A binder for this site on a glyoxalase/bleomycin resistance/extradiol dioxygenase family protein has to satisfy a chemically mixed surface. Acidic and basic side chains lie close together, so a charge that suits one neighbor can repel the next. Elsewhere, small polar residues and exposed backbone share the surface with a few hydrophobic groups. The structures here are computed, and the effect of every mutation is inferred from those models rather than measured.

Target sequence: MNIAHVALWTRSLDAQVQFWETVFGGRSNDRYVSKNRPGFKSHFITLDDGPTIELMTLPGLPSAPSHPEFVGWAHIAINVGSKAQVDSMAAQAQASGSLLSAPRMTGDGFYEAVIADPDGNRIELVGA

Starting design, a 63-residue minibinder: SKSFWERLSPPGRRMLLMLMRAAAQSARNGEPEEAENTIELIERMIRKLRRRVERREAREAGQ

Predicted complex (target, then binder):
């Protein structure tokens, strides 16, 4: 078994697409507009490897809860290839105010940082 | 006097430009709710970037 894709809801579909393209070098397919679910739109983002990222929107989606932790999917983790790349991406996120956790070695042996996407979703950057 | 734009770091400018392009794209596509939602993200980002600029300038001034 393998993960085919992971999906997230957004109120700002174009912002999410541009974020994944700009920050991760992802490639988006054309926008899908559902005929069966009025107002549903989506994109699939392809990275170099692993599952695709599905970005989805509906009219009138409520904002995420304000509490930083709540029951549900907590984050996704993306291997960015090296410790140097983790440091570089974390520095850029810090300068733009999007860094949630500074680069560090974890107790289980990973070098990682945490950044926020446009909706405040947590993305873990892993360098191992 | 320097404008807010001139005081931003290059990564801060790039993130703000990215959000502005996204809002413009949504507006051009006839999706005003999505465009308005992105404008709200821009407002939050501007507030965050102002505080970062202010903290950096205070540090450089020795405060």

The binder meets the target with two helices and their connecting loop. Helix 1 runs from target Q92 and S96 past F19 to D14. The loop faces target R31 and K41, and helix 2 returns past target R11 and P118 to G97. Each round mutates the working design, the best so far, and is compared with it.

## Round 1: E34D

The predicted binding outcome for E34D is a wash. Binder E34, early in helix 2, packs against target S12 and L13, hydrogen-bonds to the backbone of L13 and D14, and forms a salt bridge with target R31. It also lies near the like charge of D14. The shorter aspartate trades all this for a salt bridge with target K41, and the lost contacts may be offset by the new pairing and reduced repulsion. The starting design stays.

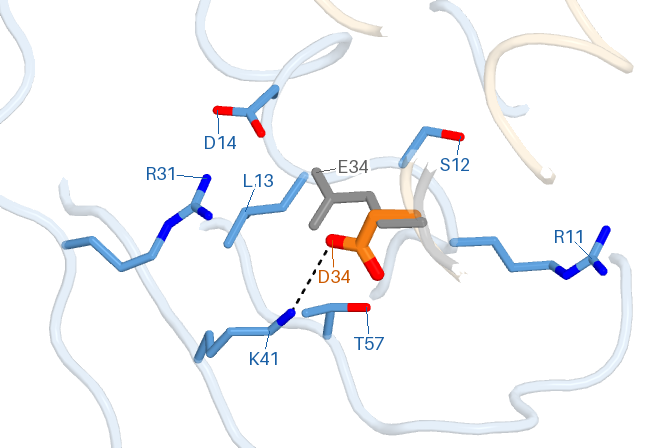
Binder E34D near target S12, L13, D14, R31 and K41, with the old side chain gray, the new one orange and target residues blue. In every panel, a dashed line is a polar contact in that particular model; the discussion ignores those that don't recur across predictions.

## Round 2: G12F, M15F, R52F

The binding outlook for G12F, M15F and R52F together is predicted to be strongly negative. In helix 1, both new phenylalanines rest against target S96, which G12 only grazed and M15 already touched. In helix 2, F52 loses the arginine's packing and backbone hydrogen bond with target Q94. Although binder E34 gains packing on target D14, binder P11 and R14 let go of target Q92, and binder L49 leaves S96. The rings may crowd this end of the interface, but no single one can be blamed. None is kept.

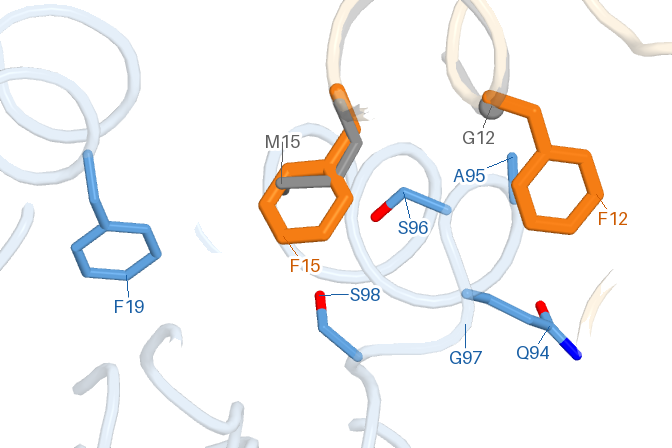
Binder G12F and M15F near target F19, A95 and S96.

## Round 3: P11A, N29F, E34T

P11A, N29F and E34T leave the modelled hold on the target much looser. Beforehand, binder P11 packs against target Q92 and A95, N29 skims target D14 and R31, and E34 makes its polar network. The variant cannot be placed on the target with confidence, so there are no new contacts to interpret. Disturbing both ends of the interface at once is a possible cause. The set is dropped.

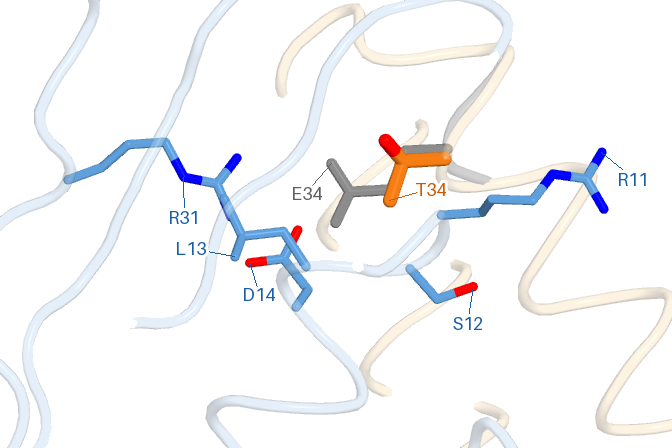
Binder E34T, with the variant laid onto the earlier design's pose, near target S12, L13, D14 and R31.

## Round 4: M15Y

For M15Y, the computed binding outcome is a gain. The methionine in helix 1 packs against target S96, while the tyrosine keeps that contact and also reaches target F19. A ring with a polar tip plausibly suits a spot where an aromatic side chain and a serine lie together. M15Y enters the working design.

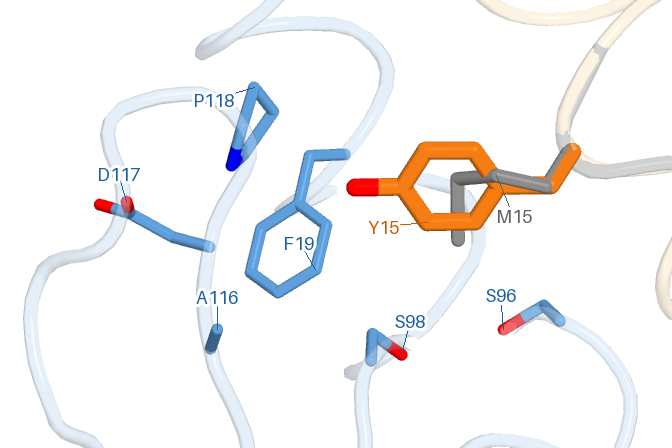
Binder M15Y near target F19, S96, S98 and P118.

## Round 5: I46T

I46T has a likely neutral outlook for predicted binding. Neither isoleucine nor threonine at this helix 2 position makes lasting contact with the target. A backbone hydrogen bond from binder S26 to target D14 disappears at no evident cost. The working design keeps I46.

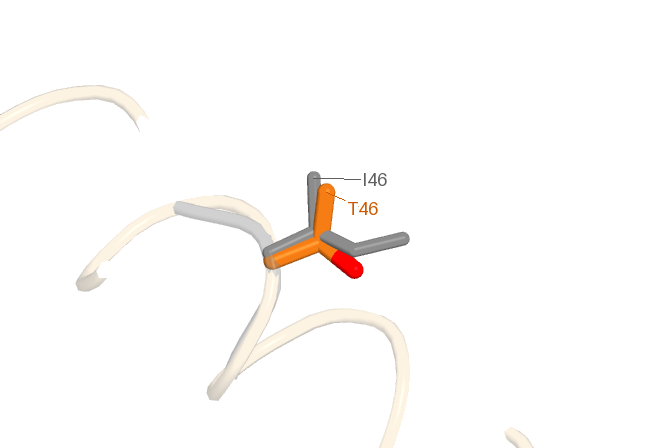
Binder I46T, with no target residue close enough to be drawn.

## Round 6: E34D, M45K

E34D with M45K makes the predicted hold tighter. Binder D34 again exchanges the glutamate's network for a salt bridge with target K41. In helix 2, M45 only brushes target S96, whereas K45 hydrogen-bonds to the backbone of target S96 and G97 and to S98. Binder E33 also gains packing on target P59, and the backbone bond from binder S26 to target D14 is lost.

Lysine's ammonium group is a good donor for exposed carbonyl oxygens, which methionine cannot satisfy. Since E34D alone was neutral on the starting design, M45K is the likelier source of the improvement, though it is not tested alone. Both are carried forward.

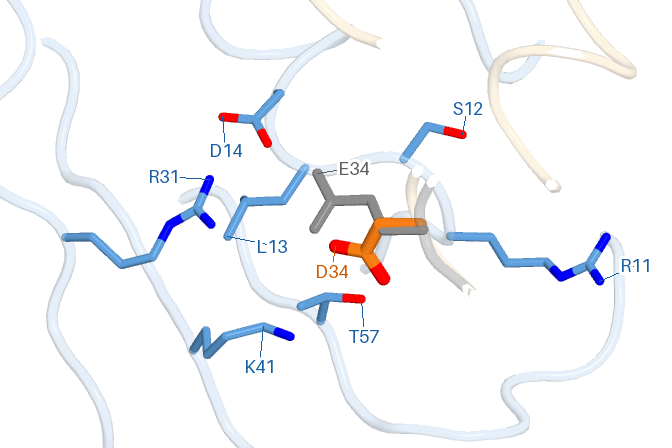
Binder E34D near target S12, L13, D14, R31 and K41.

## Round 7: Q25N

In the model, the binding outcome for Q25N is a draw. Binder Q25, in helix 1, lies against target D14. The shorter asparagine keeps that packing and adds a hydrogen bond to D14. An exposed hydrogen bond often just replaces one with water, which may be why this one brings no clear benefit. Q25 stays.

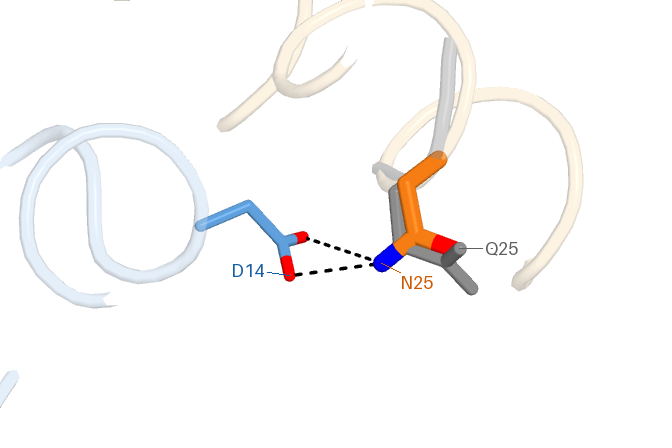
Binder Q25N beside target D14.

## Round 8: E31D

The predicted binding outlook for E31D is neutral. Binder E31, in the loop, forms salt bridges with target R31 and K41 and packs on K41, but sits near the negative charge of target D14. Aspartate retains only the K41 bridge and avoids that repulsion. Binder D34 meanwhile picks up packing on target S12 and a hydrogen bond to the L13 backbone. The changes appear to balance, and the mutation is not adopted here.

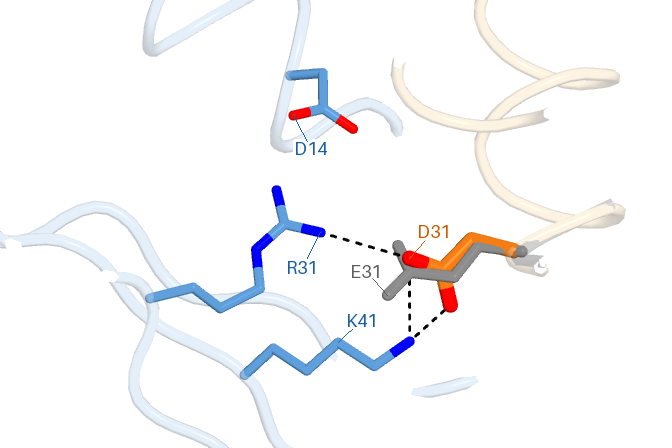
Binder E31D near target D14, R31 and K41.

## Round 9: L19F, E31Y

With L19F and E31Y, the expected hold is looser. In helix 1, binder L19 hardly reaches target A15, while the phenylalanine packs against A15 and P118. Binder Y31 lies on target R31 and K41 but has no charge to pair with them. Binder K45 also loses its hydrogen bonds to target G97 and S98. The extra packing seems not to repay the lost polar contacts, though the two mutations cannot be separated. Both are discarded.

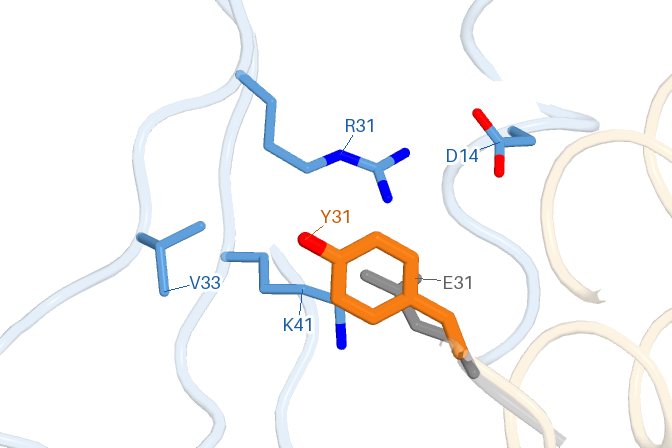
Binder E31Y near target D14, R31, V33 and K41.

## Round 10: N29R, E31D, R52L

The modelled binding outcome for N29R, E31D and R52L is a gain. At the end of helix 1, binder N29 is only marginally in contact. Arginine there packs against target D14 and R31 and forms a salt bridge with D14, despite the like charge of R31. Binder D31 again keeps just the bridge to target K41. L52 gives up the arginine's hold on target Q94 and only skims that region.

Nearby, binder Q25 gains a hydrogen bond to target Q18, the backbone of binder S26 bonds to target D14 again, and binder D34 packs on target S12. A positive partner for D14 is an attractive explanation, and E31D alone was neutral, but N29R and R52L are not tested apart. All three join the working design.

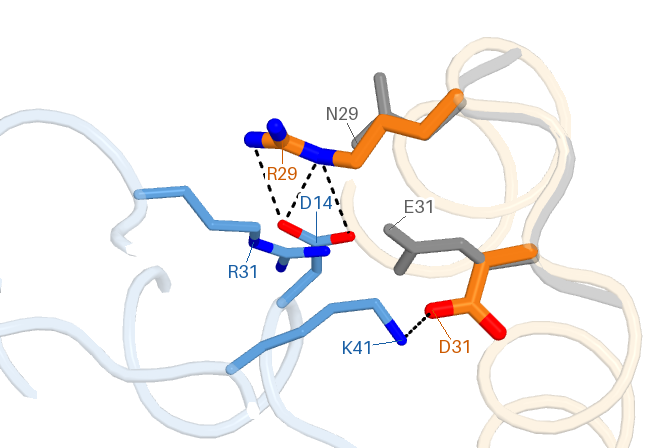
Binder E31D and N29R near target D14, R31 and K41.

## Round 11: S3T

For S3T, the computed binding outlook is neutral. This position in the binder's N-terminal loop has no persistent target contact as serine or threonine. The salt bridge between binder E40 and target R11 drops out, which local contacts do not explain. S3 is retained.

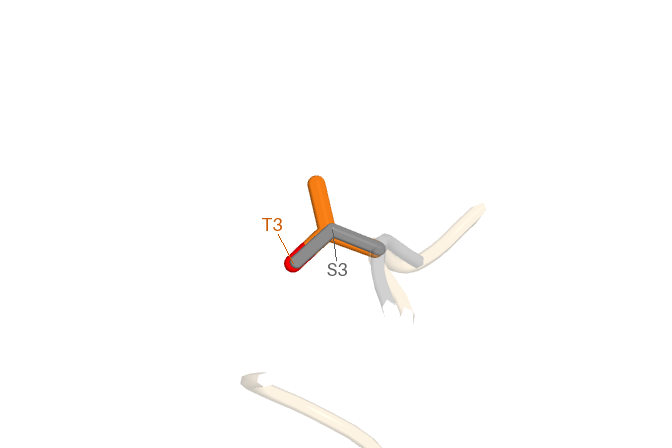
Binder S3T, with no target residue close enough to be drawn.

## Round 12: L19T, K45R

L19T and K45R leave the predicted hold far looser. Binder T19 loses the leucine's faint contact with target A15. R45 keeps the positive charge but merely grazes target G97 and S98, and the lysine's hydrogen bonds are gone. The broad, flat guanidinium group may not fit where the compact ammonium does. A polar, beta-branched threonine could also unsettle helix 1, so the cause remains uncertain. Neither is kept.

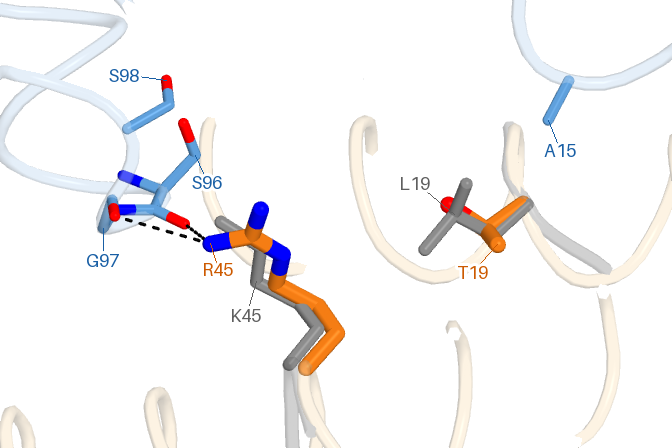
Binder K45R and L19T near target A15, S96, G97 and S98.

## Round 13: S3T, R28E, R55A

The expected binding outcome for S3T, R28E and R55A is a wash. These binder positions, in the N-terminal loop, helix 1 and helix 2 respectively, make no stable target contact before or after. That probably explains why even a charge reversal passes unnoticed. The working design is unchanged.

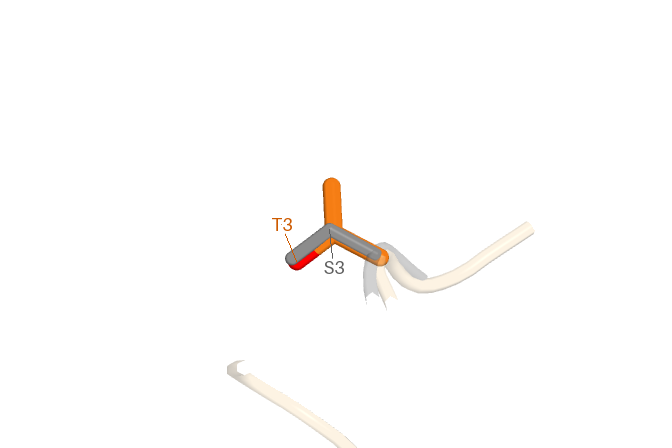
Binder S3T, with no target residue near enough to be drawn.

## Round 14: Y15F, R21I, L49H

Y15F, R21I and L49H carry a strongly negative outlook for predicted binding. In the working design, binder Y15 now packs only on target S96, and phenylalanine does the same without the hydroxyl. In helix 1, R21 lightly touches target Q18 and T22, and isoleucine reaches only Q18. In helix 2, the more polar H49 loses the leucine's packing on S96. Binder M18 also slips off target T22. The lost packing may matter, but a role for the hydroxyl cannot be excluded. The set is dropped.

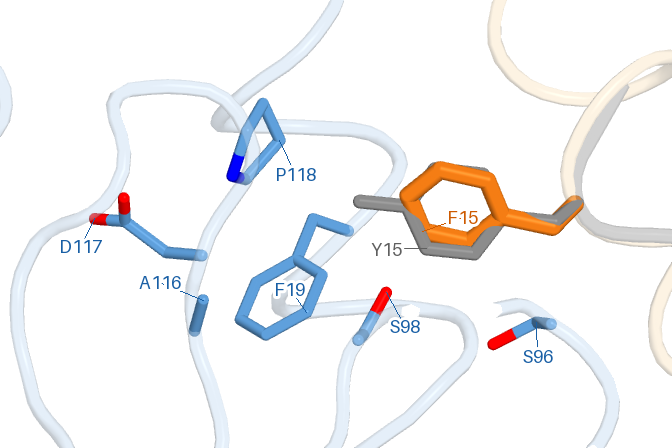
Binder Y15F near target F19, S96, S98 and P118.

## Round 15: P11Y, D31P, E33D

After P11Y, D31P and E33D, the computed hold is much looser. Binder Y11 packs on target A91 and Q92, where proline covered Q92 and A95. P31 removes the salt bridge to target K41 and may constrain the loop. At the start of helix 2, the shorter D33 loses the glutamate's packing on target P59 and its hydrogen bond to the G60 backbone. A new hydrogen bond from binder R21 to target Q18 apparently cannot compensate. None goes forward.

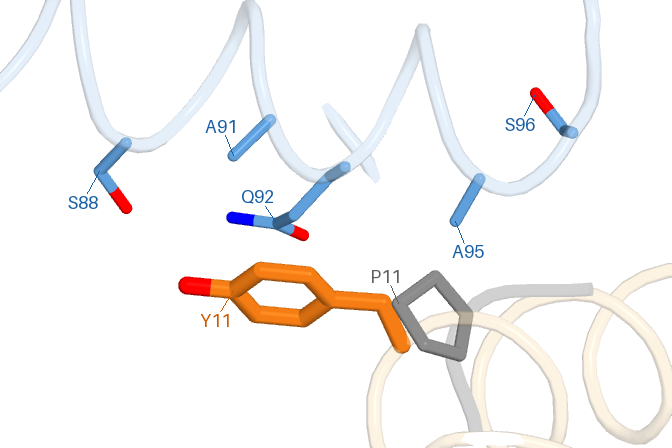
Binder P11Y near target A91, Q92, A95 and S96.

## Round 16: P11I, Y15V, Q25K

The predicted binding outcome for P11I, Y15V and Q25K is a loss. Binder I11 keeps the proline's contacts and adds target S96, which the smaller V15 still touches. K25 stays against target D14 without forming a salt bridge, and loses the glutamine's hydrogen bond to target Q18. Binder M18 comes away from target F19 and T22, and binder K45 loses its bond to the target G97 backbone. Helix 1 may be sitting differently, though the responsible mutation is not isolated. All three are discarded.

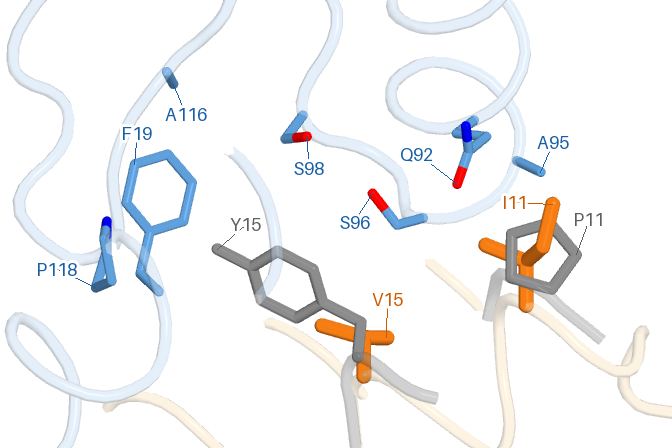
Binder P11I and Y15V near target F19, Q92, A95 and S96.

## Round 17: R55A

The modelled binding outlook for R55A is neutral. Late in helix 2, neither arginine nor alanine engages the target steadily, in agreement with round 13. R55 stays.

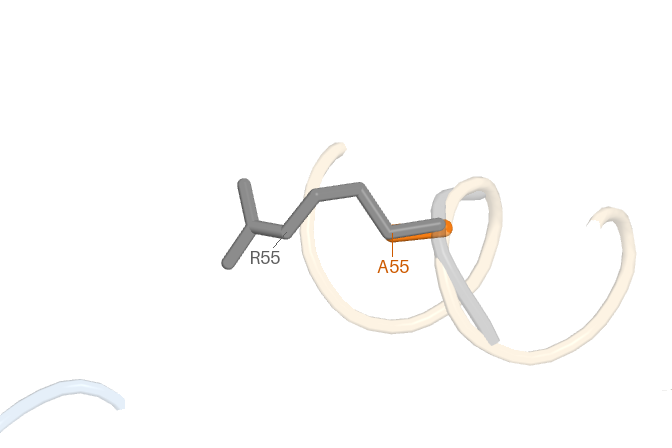
Binder R55A, with no target residue close enough to be drawn.

## The final design

The best design is the one from round 10, carrying M15Y, N29R, E31D, E34D, M45K and R52L. Its interface is modelled with confidence, and it is predicted to bind far better than the starting design.

Final sequence: SKSFWERLSPPGRRYLLMLMRAAAQSARRGDPEDAENTIELIERKIRKLRRLVERREAREAGQ

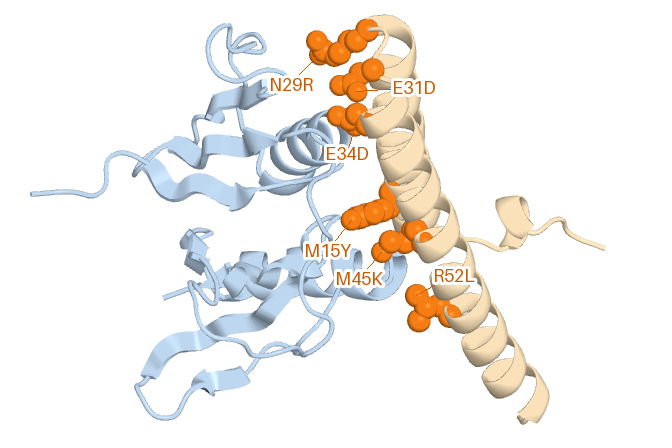
The whole final complex, with the target pale blue, the binder pale orange and side chains that differ from the start as orange spheres.

## What this target wants

Around target Q92 to S98, the predictions favor close packing combined with hydrogen bonds to exposed backbone. Tyrosine at binder position 15 is the one improvement shown in isolation, and lysine at 45 is the next best supported. Binder P11, R14, K48 and L49 complete this patch, while M18, A22 and L41 supply nonpolar packing across the middle of the site.

At the charged end, the predictions favor arginine at binder position 29 facing target D14, as part of a combination, and an acid at 31 facing target K41. Either acid serves at binder 31 and 34, and either amide at 25. Binder S26 bonds to target D14, E33 reaches the target G60 backbone, and N37 and E40 engage target R11. Binder positions 3, 28, 46 and 55 tolerate the changes tried.

The changes to avoid come from combined mutations, so each is tentative. The predictions disfavor clustered phenylalanines near target S96, arginine in place of binder K45, and removal of the acid at binder 31. They also disfavor sets that replace binder P11, Y15, L19 or L49, or shorten E33. Added packing is a poor guide here when existing hydrogen bonds and salt bridges are lost along the way.